# A nanobody against ThiS, swap by swap

The starting design was a nanobody modelled against the thiamine biosynthesis protein ThiS from the FCB group, which it held with its CDR2 and CDR3 loops.

Target: MQIVVNGAARTVAAGQTVAELVTALQLEPRHVAVELNREVLPRSAYADQVLAEGDAIELVTLVGGG

Starting nanobody: QVQLVESGGGSVQAGGSLRLSCAASGSPLSSYITAWFRQAPGKGREGVAVIVSGPHTTDAVKGRFTISQDNAKNTLYLQMNSLKPEDTAMYYCAAKEREPGSPVRLGDGSFDYWGQGTQVTVSS

The two are predicted to dock like this:
């Protein structure tokens, strides 16, 4: 299925979570913030949030990890 | 090109509040990713808060500072509550152009437009 990450299309597996996406992008959850469909997604929700077709994800690095 | 001018800094006792303003001209702020940074004496300039689609704050100020933006007034705000002496710094308004496909990083090297800063001093 297709999602949009930082404005670019990305193919992900059905049932993939936001936590798994962050790991696949080689990011540390404590160093990033996530917006799902223009709303802040709290870090405690990453493991339970399943990605859906057409979801818009914005990843924001808040500290000097890249 | 956008020009940014900060105001609202000053001296305040610990536990107090201040609201910083950043007036923008030349371009609408809604076209940019906007942020507040701060630089304490002898330290590097660090990010404090950013608006992408919604507001985000660093852990150092979470629950105490709120970033907001009034697009009709073309002004970015930082509401600073429960101020501590370690919040003493020069505070800067910053902006960068939105670039599809580019990750957003709250680092001073990632932002292109800067104000001259407004001083915040928190005494114990």
């Amino acid at each position: 299925m297709q999602i949009v990450v930082n404005g670019a299309a990305r193919t992900v597996a059905a049932g993939q979570t936001v936590a798994e996406l962050v790991t696949a992008l080689q990011l540390e959850p404590r160093h990033v913030a996530v917006e799902l469909n223009r709303e802040v997604l709290p870090r405690s929700a990453y493991a339970d949030q399943v990605l859906a077709e057409g979801d818009a994800i914005e990843l924001v690095t808040l500290v000097g990890g890249g | 090109q956008v020009q940014l001018v900060e105001s609202g800094g000053g001296s305040v006792q610990a536990g107090g509040s201040l609201r910083l303003s950043c007036a923008a001209s030349g371009s609408p702020l809604s076209s940019y990713i906007t942020a507040w940074f701060r630089q304490a004496p002898g330290k590097g300039r660090e990010g404090v808060a950013v608006i992408v689609s919604g507001p985000h704050t660093t852990d150092a100020v979470k629950g105490r500072f709120t970033i907001s933006q009034d697009n009709a007034k073309n002004t970015l705000y930082l509401q600073m509550n429960s101020l501590k002496p370690e919040d003493t710094a020069m505070y800067y308004c910053a902006a960068k152009e939105r670039e599809p496909g580019s990750p957003v990083r709250l680092g001073d090297g990632s932002f292109d437009y800067w104000g001259q800063g407004t001083q915040v001093t928190v005494s114990s």

Numbering is sequential along each chain. In CDR2, Ser53, Gly54 and His56 hydrogen-bonded to target Glu35. In CDR3, Val104 and Leu106 paired backbone to backbone with Thr61 on a target strand. All structures and binding effects here were computed, and experiments would be needed to confirm them. Swaps were made in the nanobody, always starting from the best design so far, called the parent.

## S53T, P103I, L106V

Ser53 bonded to target Glu35, Pro103 grazed target Asn6 and Leu59, and Leu106 packed on target Leu62. The modelled interaction got weaker. No reliable pose emerged, leaving the cause unclear.

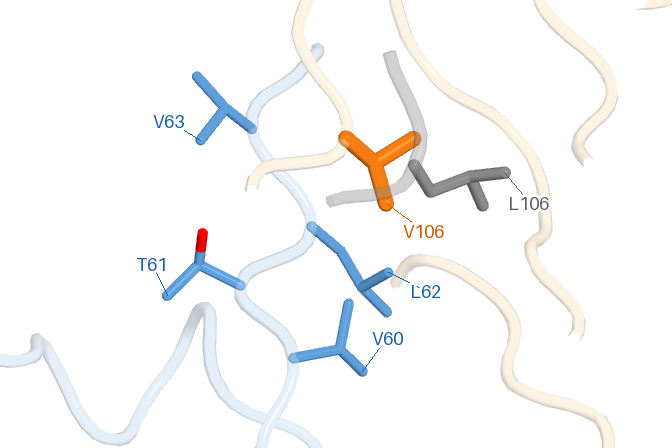
L106V beside target Val60, Thr61 and Leu62, with the old side chain gray, the new one orange and target residues blue. These views use one predicted model apiece and draw its polar contacts as dashes; the discussion ignores those that don't recur across predictions.

## V52T, P100D, S110N

Val52 rested on target Glu35 and Val60, Pro100 brushed target Asn6, and Ser110 had no stable contact. These swaps were predicted to be deleterious. The variant could not be placed confidently, but a polar threonine may have suited Val60 poorly.

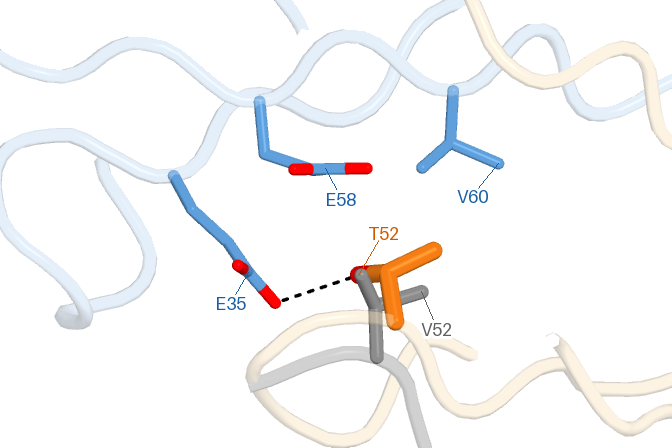
V52T beside target Glu35, Glu58 and Val60.

## S53N, S102D

Besides its bonds to target Glu35, Ser53 lay against target Arg38, while Ser102 skimmed target Asn6 and Glu58. This variant came out far ahead in the prediction and became the parent. Asn53 hydrogen-bonded to both Glu35 and Arg38, whereas Asp102 made little contact. Engaging Arg38 more fully plausibly helped, though neither swap was tested alone.

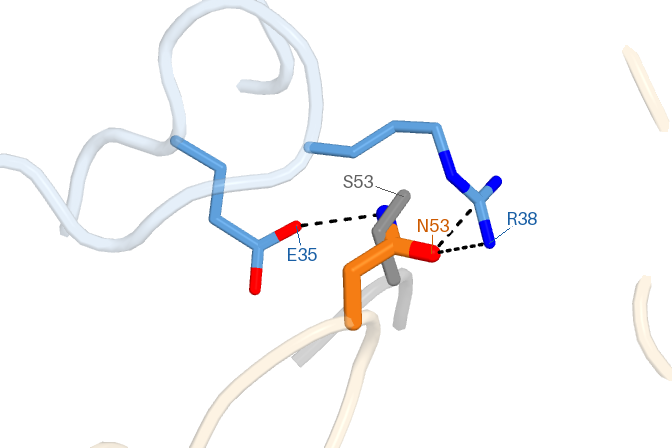
S53N with target Glu35 and Arg38.

## N53R, G54D, G101S

Asn53 bridged target Glu35 and Arg38, the Gly54 backbone bonded to Glu35, and Gly101 lightly touched target Asn6 and Gly7. The modelled interaction got much weaker, with no dependable pose. Like charges may have met twice, Arg53 near Arg38 and Asp54 near Glu35.

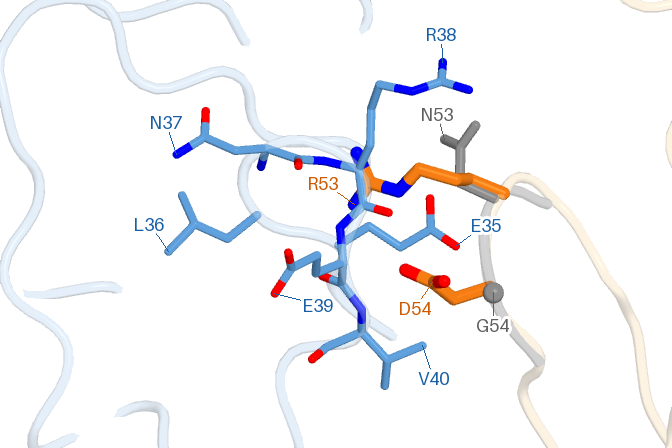
N53R and G54D laid onto the parent's pose, near target Glu35, Arg38 and Glu39.

## P100D, V104I

Pro100 had no lasting contact, while Val104 packed on target Val60 and paired with target Thr61. The combination was predicted to be very harmful. Ile104 kept both contacts and Asp100 grazed target Asn6, but nanobody Val52, Pro103 and Arg105 lost packing. The contacts did not reveal why.

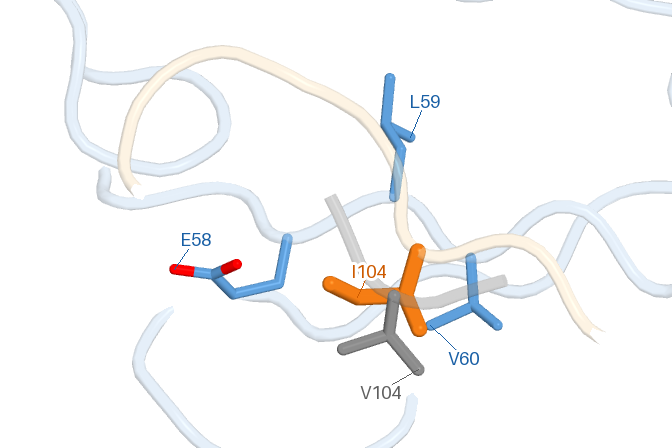
V104I beside target Glu58, Leu59 and Val60.

## G54S, P55D, D59G

Gly54 bonded to target Glu35, Pro55 brushed target Val40, and Asp59 formed salt bridges with target Arg30 and Arg43. The prediction put this variant far behind, and its position was uncertain. Glycine cannot form salt bridges, and their loss may have contributed.

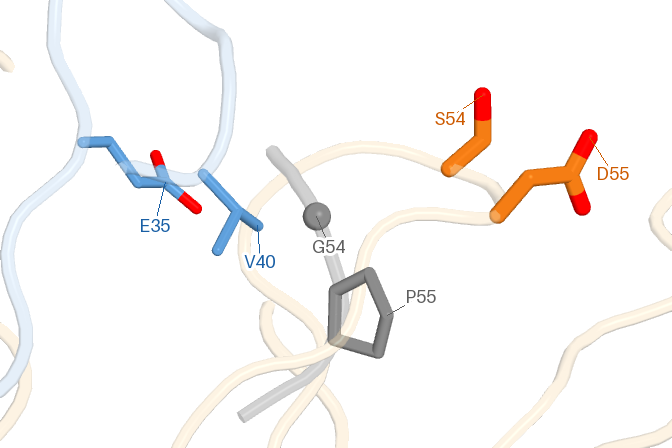
G54S and P55D laid onto the parent's pose, near target Glu35 and Val40.

## N53Y, G54L, P103I

Asn53 bonded to target Glu35 and Arg38, Gly54 offered only its backbone, and Pro103 leaned on target Asn6. The trio was predicted to be beneficial and was carried forward.

Tyr53 packed on target Arg38 and Glu58, and Leu54 covered target Glu35, Arg38, Glu39 and Val40. Both kept their backbone bonds to Glu35. Ile103 reached target Leu25, Leu27 and Leu59, while nanobody Gly101 and Asp102 gained bonds to Asn6. Burying more nonpolar surface, including the carbon stems of charged side chains, probably helped, although the credit could not be divided.

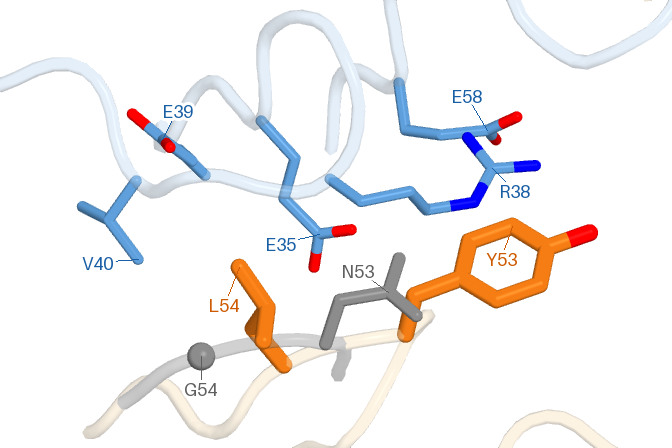
N53Y and G54L with target Glu35, Arg38, Glu39, Val40 and Glu58.

## Y53D, L54P, G101L

Tyr53 and Leu54 both bonded to target Glu35 through their backbones, and Gly101 paired with target Asn6. The modelled interaction weakened sharply, and no trustworthy pose was found. Proline lacks an amide hydrogen, so it probably could not bond to Glu35, and leucine may have crowded the loop near Asn6.

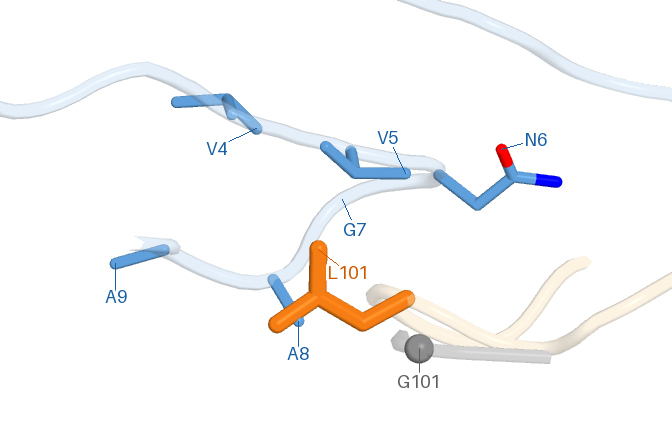
G101L laid onto the parent's pose, near target Val5, Asn6 and Gly7.

## I103T, R105S, L106S

Ile103 sat among three target leucines, Arg105 touched target Thr61 and Gly65, and Leu106 packed on target Leu62. These swaps were predicted to be strongly deleterious. Thr103 and Ser105 made no consistent contact, Ser106 kept only a backbone bond to Thr61, and nanobody Val104 came off target Val60. Small polar side chains apparently could not cover this hydrophobic surface.

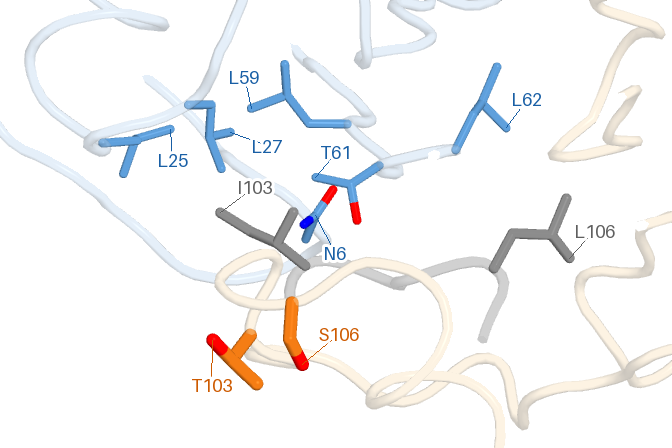
I103T and L106S with target Leu25, Leu27, Leu59, Thr61 and Leu62.

## Y53R, L54G, D102S

Tyr53 and Leu54 covered the area around target Arg38, and the Asp102 backbone bonded to target Asn6. In the prediction, this variant fell well behind. All three backbone bonds survived, but Gly54 lost the leucine's packing and Arg53 brought positive charge close to Arg38. Both effects likely counted against it.

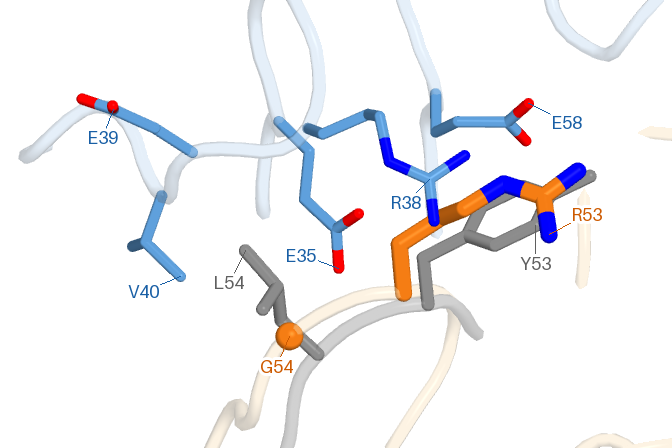
Y53R and L54G with target Glu35, Arg38, Val40 and Glu58.

## V52S, Y53G, T58L

Val52 packed on target Glu35, Glu58 and Val60, Tyr53 on target Arg38 and Glu58, and Thr58 grazed target Leu62. The modelled interaction became far weaker. Ser52 hydrogen-bonded to Glu58 but left Val60, Gly53 kept only its backbone bond, and Leu58 reached target Gly64. The new contacts seemingly could not repay the lost packing.

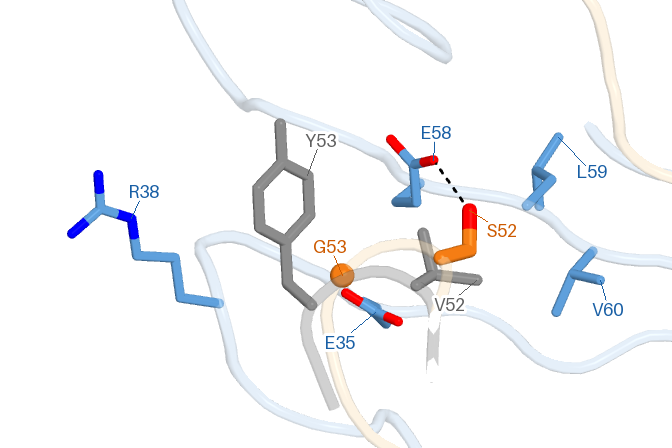
V52S and Y53G with target Glu35, Arg38, Glu58 and Val60.

## V52L, L54V, L106I

Val52 and Leu54 flanked target Glu35, and Leu106 rested on target Leu62. The set was predicted to be highly harmful. Leu52 kept the same partners and Ile106 added target Val60, but the shorter Val54 no longer reached target Arg38, Glu39 or Val40. This suggested that shape and reach mattered even among hydrophobic residues.

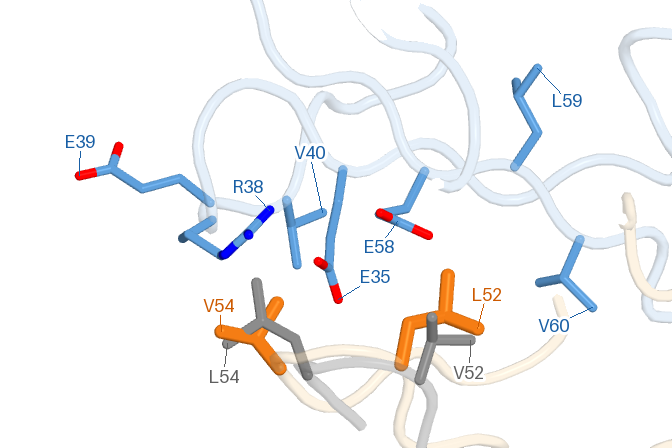
L54V and V52L with target Glu35, Arg38, Glu39, Val40 and Val60.

## E99P, P100D, G107D

Glu99 and Pro100 skimmed the target loop around Asn6, and Gly107 brushed target Gly64. The modelled interaction got stronger, making this the new parent. The new residues also touched only lightly, but nanobody Val104 gained a backbone bond to target Leu59, while Ile103 lost target Leu25. The swaps may have shaped CDR3 for better strand pairing. P100D had appeared in two losing variants, so it was not necessarily at fault there.

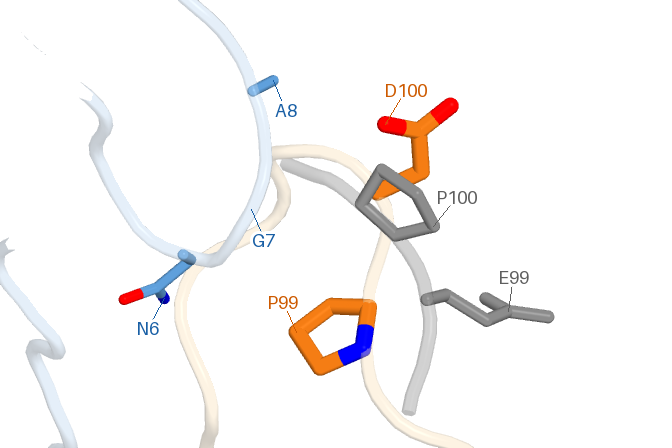
P100D and E99P beside target Asn6, Gly7 and Ala8.

## Y53S, V104I, R105I

Tyr53 packed on target Arg38 and Glu58, Val104 paired with target Leu59 and Thr61 while covering Val60, and Arg105 grazed Thr61. This variant came out behind in the prediction. Both isoleucines preserved the old contacts. Ser53 added a side-chain bond to target Glu35 but gave up the ring's packing, the likeliest cost.

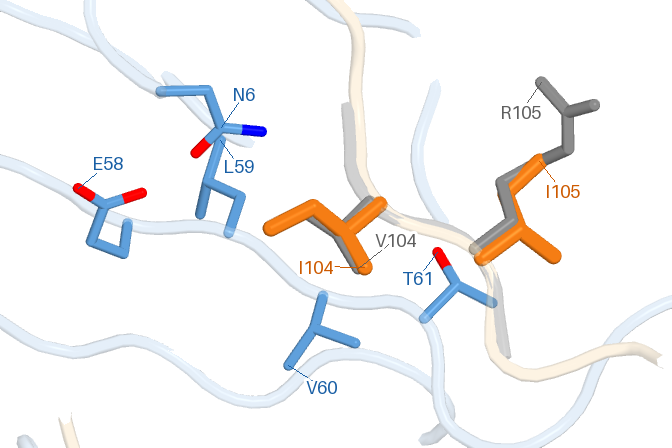
V104I and R105I beside target Leu59, Val60 and Thr61.

## V104I, R105I, G109D

Val104 and Arg105 lay along the target strand as before, and Gly109 had no regular contact. These swaps were predicted to be neutral, and the parent was retained. The isoleucines again kept the contacts, and Asp109 added none. This pointed to Y53S as the previous variant's liability, and showed that Ile104 could be tolerated in this setting.

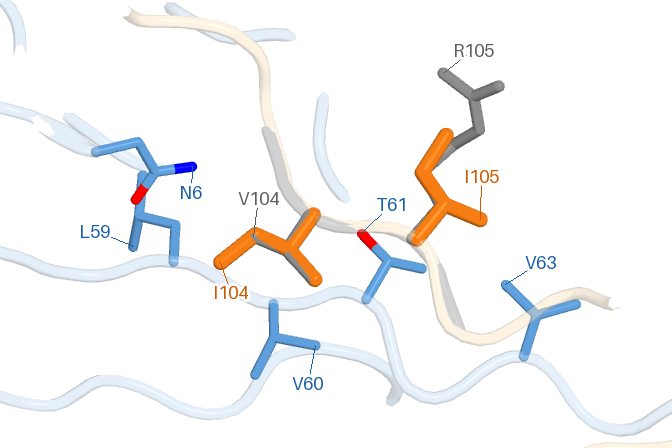
V104I and R105I near target Val60, Thr61 and Val63.

## P99T, V104Y, L106W

Pro99 brushed target Asn6 and Gly7, while Val104 and Leu106 packed on target Val60 and Leu62. The modelled interaction got considerably weaker. Tyr104 added packing on Asn6 and Trp106 on target Thr61, but the backbone bond from position 104 to target Leu59 disappeared. The bulky rings may have distorted the strand pairing, or losing proline may have loosened the loop.

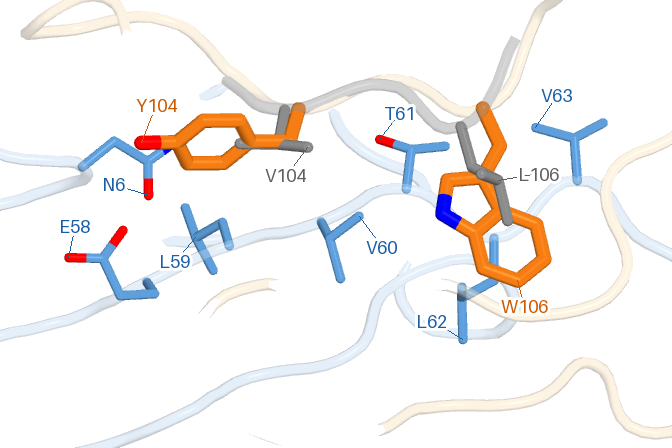
V104Y and L106W with target Asn6, Leu59, Val60, Thr61 and Leu62.

## The final design

The best design overall was the E99P, P100D, G107D variant, which also carried S53Y, G54L, S102D and P103I relative to the start. It came out far ahead of the starting nanobody in the prediction, with a confidently modelled interface.

Final nanobody: QVQLVESGGGSVQAGGSLRLSCAASGSPLSSYITAWFRQAPGKGREGVAVIVYLPHTTDAVKGRFTISQDNAKNTLYLQMNSLKPEDTAMYYCAAKERPDGDIVRLDDGSFDYWGQGTQVTVSS

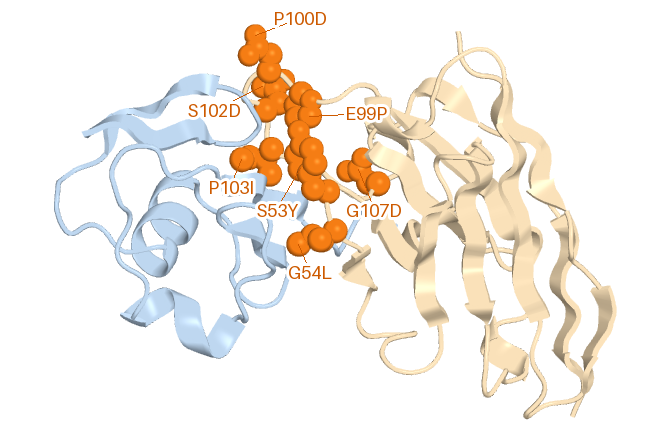
The final complex, with the target pale blue, the nanobody pale orange and side chains that differ from the start as orange spheres.

## What ThiS wants from a binder

In CDR2, the predictions favored hydrogen bonds to target Glu35 from the backbone at 53 and 54 and from His56, surrounded by close packing. That meant valine at 52 against target Val60, tyrosine at 53 over target Arg38 and Glu58, and leucine at 54 reaching target Glu39 and Val40.

In CDR3, they favored backbone bonds from Gly101 and Asp102 to target Asn6, and from positions 104 and 106 to the target strand at Leu59 and Thr61. Aliphatic side chains completed the fit: isoleucine at 103 on target Leu27 and Leu59, valine or isoleucine at 104 on Val60, and leucine at 106 on target Leu62.

Since swaps always came in groups, the warnings are inferences. The predictions argued against positive charge beside target Arg38, shrinking Tyr53 or Leu54, small polar residues at 52, 103 or 106, and large aromatic rings at 104 and 106.